Substitutions in a nanobody directed at an actinomycete chorismate mutase

A leucine stands out among the charged residues of the last helix of the target, a chorismate mutase from Actinomycetes, and the starting nanobody (VHH) is modelled around it. All structures and outcomes described here are computed, and none has been measured.

Target sequence: MTELNELRARLDEVDERMLAAITARFDVIREIAKHKAVAGIAMMQPTRVSYVRQRYADHAKSLGVAPERLAAIAGELIAAACQLEDELMDDERLRATEHTE

Starting nanobody: QVQLVESGGGLVQAGGSLRLSCAASGFTEDYYFMGWYRQAPGKEREFVAAIRNDSGRLYYADSVKGRFTISRDNAKNTVYLQMNSLKPEDTAVYYCAVIVLDPRNPRNTRAYWGQGTQVTVSS

Predicted starting complex, target first:
Amino acid sequence: MTELNELRARLDEVDERMLAAITARFDVIREIAKHKAVAGIAMMQPTRVSYVRQRYADHAKSLGVAPERLAAIAGELIAAACQLEDELMDDERLRATEHTE
Amino acid sequence: QVQLVESGGGLVQAGGSLRLSCAASGFTEDYYFMGWYRQAPGKEREFVAAIRNDSGRLYYADSVKGRFTISRDNAKNTVYLQMNSLKPEDTAVYYCAVIVLDPRNPRNTRAYWGQGTQVTVSS
């Protein structure tokens, strides 16, 4: 086995923890979507979006990585979350139509 | 005037297949679902499958996932439901639906219904 293979194994383990955190994030997004649907709250929360992007950008300094790269990662997580919320709300609309005339 | 014309229903043995079609005309809205609902005797109408016209995203009831496939022909405003591995519990009147969305008020929808086509699955 090469030292590169050992480093790749360590990276794979880190990636597993990162994927678990992403999973947990989307579990919370599903709960948020349920709450928004019940309470009639709009899906888009621009202030929350800006906060999350900035928080990621600010963290980039400690990594030695360009802030726009971390902000872009936040952007993709937010976009995926918005898509999931849209799909869950579409499911609700289609189910509600079972009872309309 | 909105018109929905369904076809393809019939009698089939369990395990068999049917293909439903619905041609829609007479509406100009940009945001809608086209799809299928069904109602068995003594039961409430239930959602089966739909396509959202703008995104093309597909939605299925859990009871039909993996067995039914919804598709469309944009040139004719026609939607199809391919029903495979049919079971007696799939027996119902199948209704084509167009569900128009209001993008400025997404909780406000308007549904248009076909007359229904009978699907009967014998054991």

Numbering runs sequentially along each chain and follows no antibody scheme. The leucine is target L94, which is surrounded by binder F33, F47, A50 and Y59. Binder R52 and R57 form salt bridges with target D90 and E87, while CDR3 reaches target R93, T97 and the loop residue G40. Each step makes substitutions in the parent sequence, the best design so far, and is compared with it.

(1) The F33R+Y59F variant is predicted to be far less able to bind the target. In the parent, binder F33 (CDR1) rests on target D90 and L94, and binder Y59 (CDR2) lies against E87, D90 and L94 while hydrogen bonding to D90. The variant docks differently: R33 touches target M43 and pairs with D86, and F59 moves to target G40, M43 and M89. Neither still covers L94. Losing a ring at one position and a hydroxyl at the other may undermine the original pose, but their effects cannot be separated.

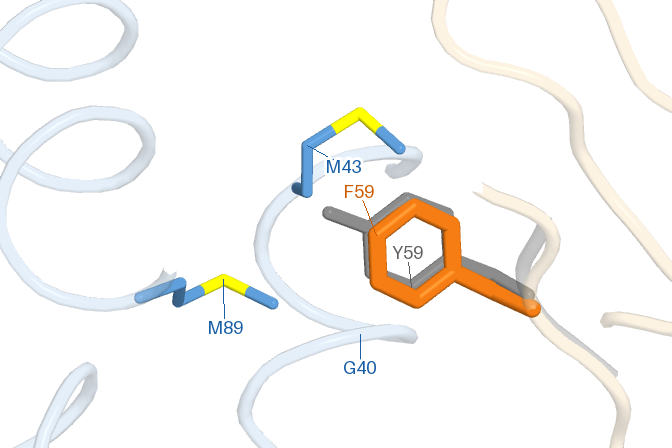
Y59F with target G40, M43 and M89, the old binder laid onto the new pose; in all close-ups the old side chain is gray, the new one orange and the target residues blue. Only one of the repeated predictions is pictured each time, with dashes for its possible hydrogen bonds; the discussion ignores those that don't recur across predictions.

(2) For Y59L+P106F, predicted affinity is down. Binder L59 retains contact with target D90 and L94, but cannot hydrogen bond through its side chain and no longer reaches E87. In CDR3, F106 lies on target E92 and R93, where proline had accepted a hydrogen bond from R93 through its backbone. Binder R57 also loses its salt bridge to target E87, and binder R45 its bond to the T97 backbone. The added nonpolar contact apparently fails to repay these polar losses.

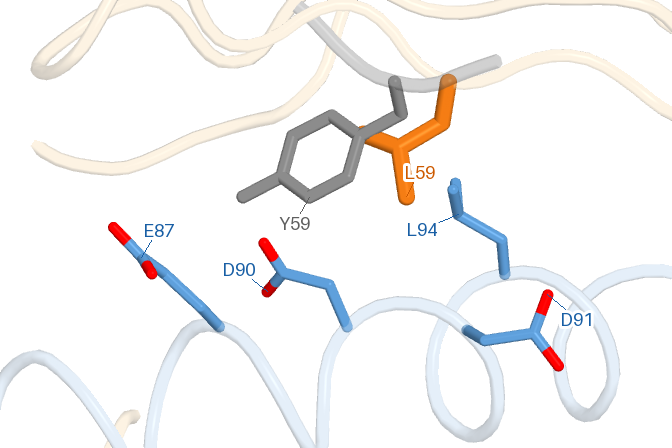
Y59L with target E87, D90, D91 and L94.

(3) For R107L+R110N, modelled binding is about steady. In CDR3, binder R107 touches target G40, and the leucine settles on nearby A37 instead. Binder position 110 has no lasting target contact as either residue. Neither positive charge seems essential in this parent, which is retained.

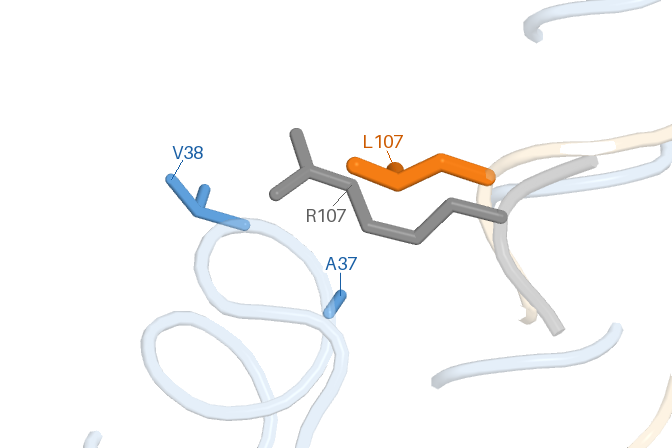
R107L with target A37 and V38, the old binder laid onto the new pose.

(4) The Y59G+I99T variant is expected to bind less well. Glycine removes every steady contact that binder Y59 made. In CDR3, T99 hydrogen bonds to target T97, against which isoleucine had packed. Binder R57 trades target E87 for D91, and binder R45 releases the T97 backbone. The space left beside target L94 is a plausible cost, although either substitution may contribute.

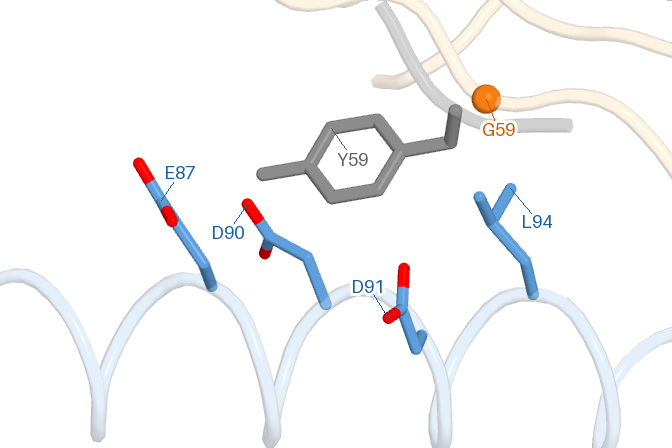
Y59G with target E87, D90, D91 and L94.

(5) Predicted affinity falls sharply for F33Q+R57E. The variant has no reliably modelled pose, so its contacts are unknown. Glutamine removes the binder ring that covered target D90 and L94. Glutamate at binder position 57 (CDR2) would put a negative charge next to target E87, formerly its salt-bridge partner. Repulsion is a reasonable inference, but is not isolated from the change in CDR1.

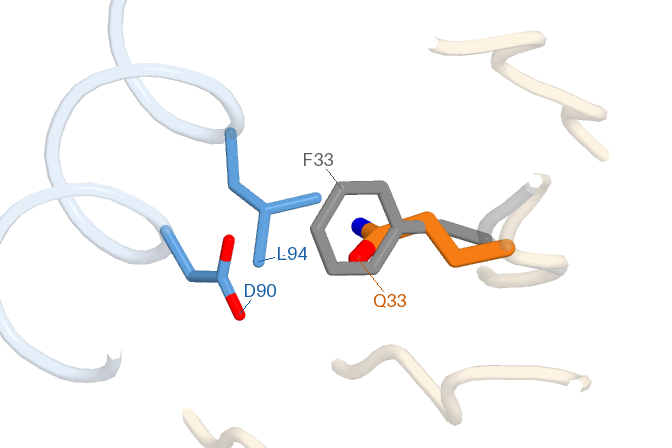
F33Q with target D90 and L94, the variant laid onto the parent's pose.

(6) With Y59K, computed binding is essentially unchanged. The lysine still touches target L94 and forms salt bridges with E87 and D91, in place of the tyrosine's hydrogen bond to D90. Binder R57 gains a salt bridge to target D86. A long carbon chain with a charged tip appears to suit a leucine bordered by acids about as well as a ring with a hydroxyl does. The parent keeps Y59.

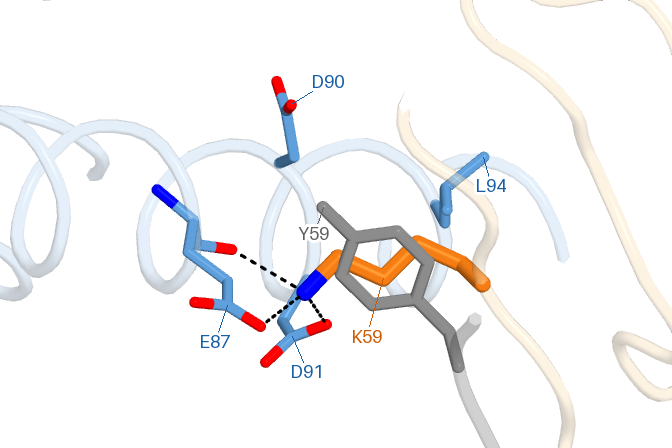
Y59K with target E87, D90, D91 and L94.

(7) Y59P is predicted to leave the nanobody less able to bind. Proline touches target L94 but gives up the tyrosine's contacts with E87 and D90. Its neighbours suffer too, as binder A50 leaves target L94 and binder R57 loses its salt bridge to E87. This single substitution suggests that touching the leucine is not enough, although proline may also distort the strand.

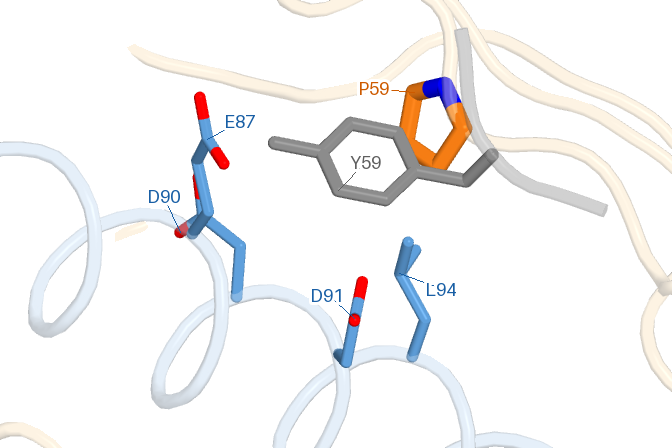
Y59P with target E87, D90, D91 and L94.

(8) For F33P, predicted affinity is far down. No dependable pose emerges, so new contacts cannot explain the result. Proline removes the phenyl ring from target D90 and L94, offers no polar group in exchange and constrains the backbone at the end of CDR1. Any of these could matter.

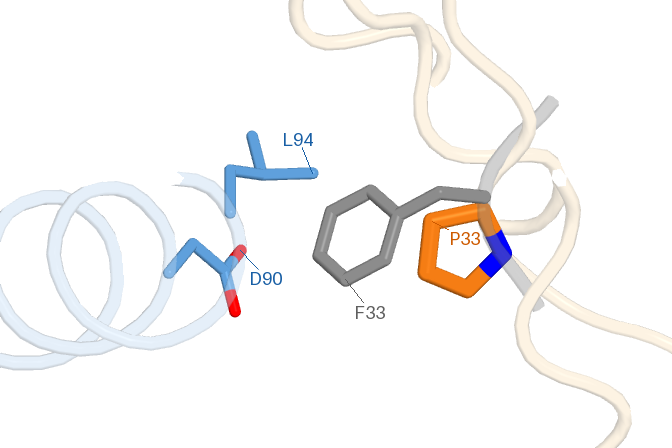
F33P with target D90 and L94, the variant laid onto the parent's pose.

(9) For Y59W+R107T, modelled binding is lower. Binder W59 covers target D90 and L94, but hydrogen bonds to D91 instead of D90 and lacks the contact with E87. Binder T107 only grazes target A37 and G40. As in steps 2 and 4, binder R57 and R45 lose their bonds to target E87 and the T97 backbone. The larger ring may shift the binder along the helix, though the shorter CDR3 side chain could share the cost.

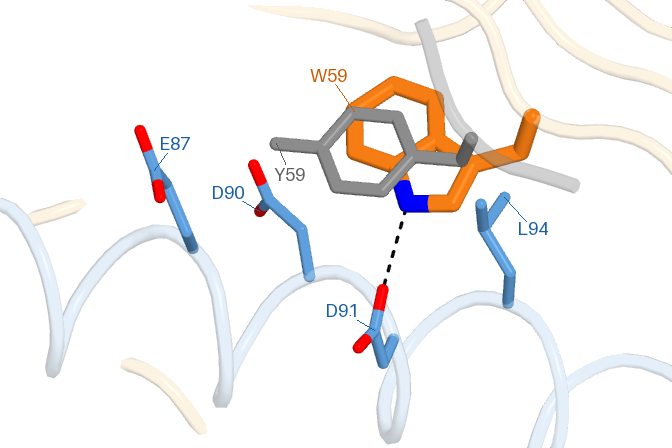
Y59W with target E87, D90, D91 and L94.

(10) The R57K variant is expected to bind less well. Lysine preserves both the packing and the salt bridge with target E87, and binder L101 gains contact with target R93. The contacts do not explain the decline, but charge alone evidently does not reproduce the arginine.

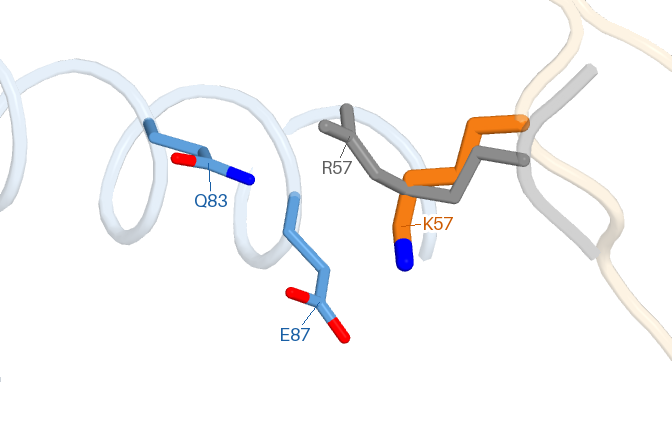
R57K with target Q83 and E87.

(11) Predicted affinity is up for L101W. In CDR3, binder L101 hardly reaches target R93, whereas tryptophan packs against it. A broad, electron-rich ring is a natural partner for an arginine, which probably accounts for the gain. Binder T109 also meets R93, binder R52 is no longer close to that like charge, and binder R57 adds a salt bridge to target D86. The variant becomes the parent sequence.

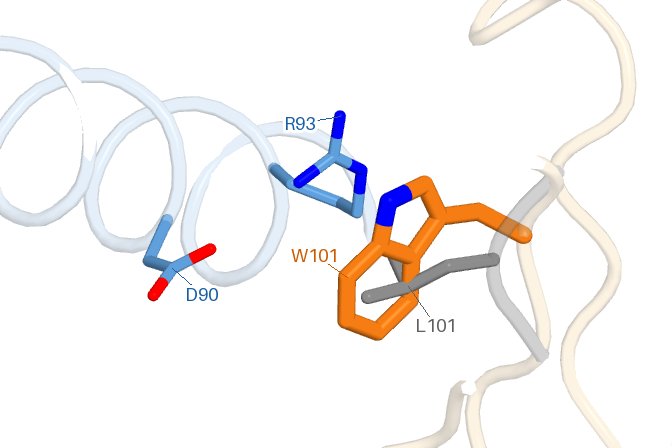
L101W with target D90 and R93, the old binder laid onto the new pose.

(12) With P106N, computed binding is lower. In the new parent, binder P106 sits against the target loop at G40, I41 and A42. Asparagine keeps G40, touches M89 and hydrogen bonds to R93, but leaves I41 and A42. Binder R52 is again near the positive charge of target R93. The rigid proline may hold CDR3 against the loop in a way that a new hydrogen bond cannot replace.

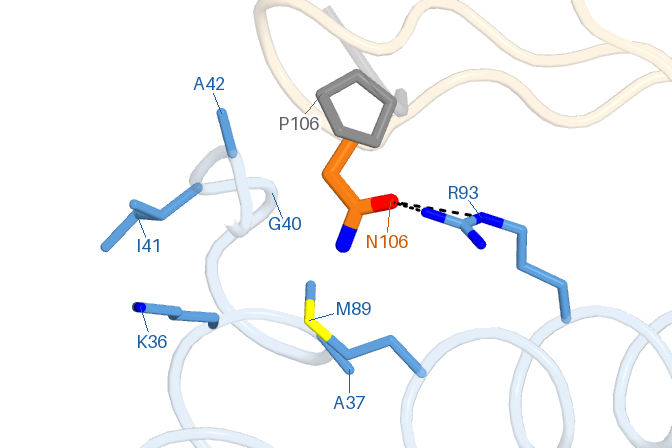
P106N with target K36, A37, G40, I41, A42, M89 and R93.

(13) The F33D+N105M variant is predicted to be better able to bind the target. Binder D33 gives up the phenylalanine's contact with target D90, still touches L94 and forms a salt bridge with R93. In CDR3, M105 just brushes target G40, where asparagine had no steady contact. Binder I99 now reaches target R93 and binder R107 hydrogen bonds to the V38 backbone, while binder R57 loses target D86. The new charge pair is the likeliest explanation, since arginine, glutamine and proline at position 33 could not supply it, but neither substitution is tested alone. Both enter the parent sequence.

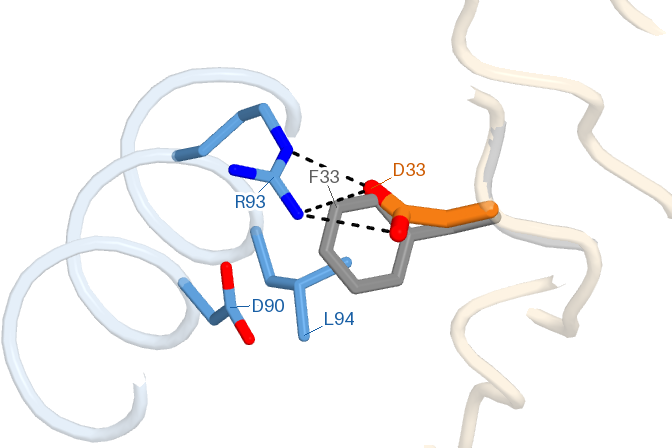
F33D with target D90, R93 and L94.

(14) For R52I+Y59L, predicted affinity is down. In CDR2, binder I52 still touches target D90 but forfeits the arginine's salt bridges with D86 and D90. Binder L59 keeps only L94, losing the hydrogen bond and packing at D90. Binder R57 finds target D91 and the E87 backbone, apparently without making up the difference. Together the two nonpolar side chains seem a poor match for this acidic stretch.

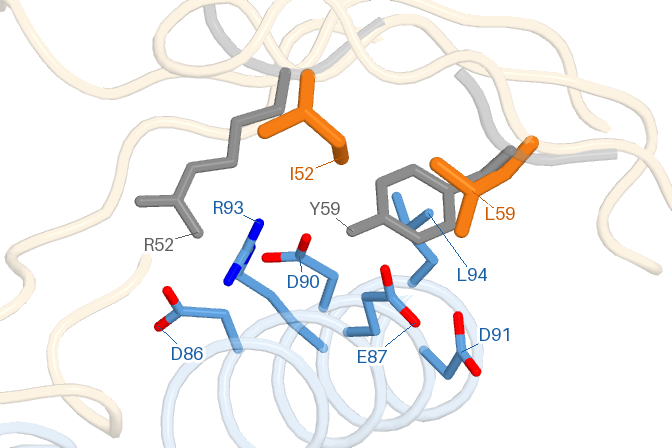
R52I+Y59L with target D86, E87, D90, D91, R93 and L94.

(15) For I99L, modelled binding is lower. Binder I99 spans target R93 and T97, one helical turn apart, whereas leucine touches only T97. Because the two side chains are isomers, the position of the branch probably matters more here than size or hydrophobicity.

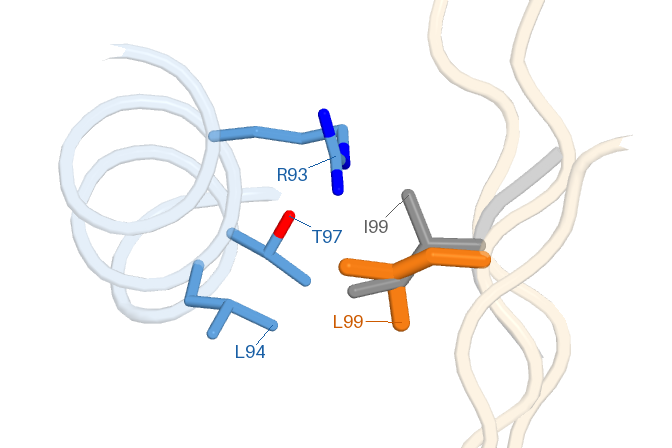
I99L with target R93, L94 and T97.

(16) The R107Y variant is expected to be far less able to bind. The arginine's hydrogen bond to the target V38 backbone and its contact with G40 disappear, and tyrosine lies on target K36. Binder P106 also comes away from target G40, I41 and A42. Leucine was tolerated in step 3, in a parent without that hydrogen bond, so the large loss may reflect both the missing bond and a bulky ring displacing the tip of CDR3.

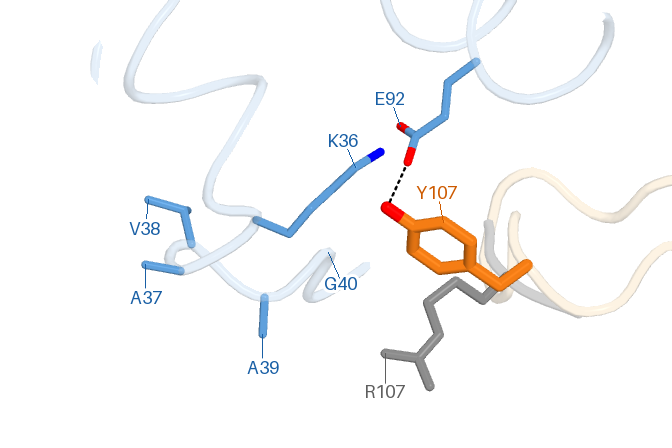
R107Y with target K36, A37, V38, A39, G40 and E92.

The best design overall is that of step 13, carrying F33D+L101W+N105M. It is predicted to bind better than the starting nanobody, and its interface is modelled with moderate confidence.

Final nanobody: QVQLVESGGGLVQAGGSLRLSCAASGFTEDYYDMGWYRQAPGKEREFVAAIRNDSGRLYYADSVKGRFTISRDNAKNTVYLQMNSLKPEDTAVYYCAVIVWDPRMPRNTRAYWGQGTQVTVSS

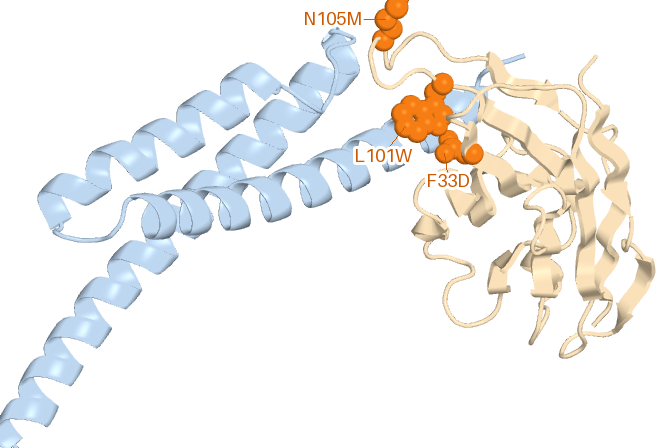
The whole final complex, with the target pale blue, the binder pale orange and the side chains that differ from the start as orange spheres.

The predictions favor a binder that covers target L94 while meeting the charges around it. Binder F47, A50 and Y59 provide much of that cover, and framework Y37, R45 and W113 hold the target from L94 to its C terminus, although the framework is never varied. Target R93 is best served by an aromatic ring at binder position 101, isoleucine at 99 and, probably, an acid at 33. The acidic patch of target D86, E87 and D90 favors arginines at binder 52 and 57, and a long, polar-tipped side chain at 59, either tyrosine or lysine. At target V38 to A42, the preferred pair is binder P106 and R107. The predictions disfavor proline at binder 33 or 59, lysine at 57, leucine at 99, asparagine at 106 and tyrosine at 107. Less certainly, because they appear only in combinations, they also disfavor an acid facing target E87 and the replacement of CDR2's polar groups with nonpolar ones.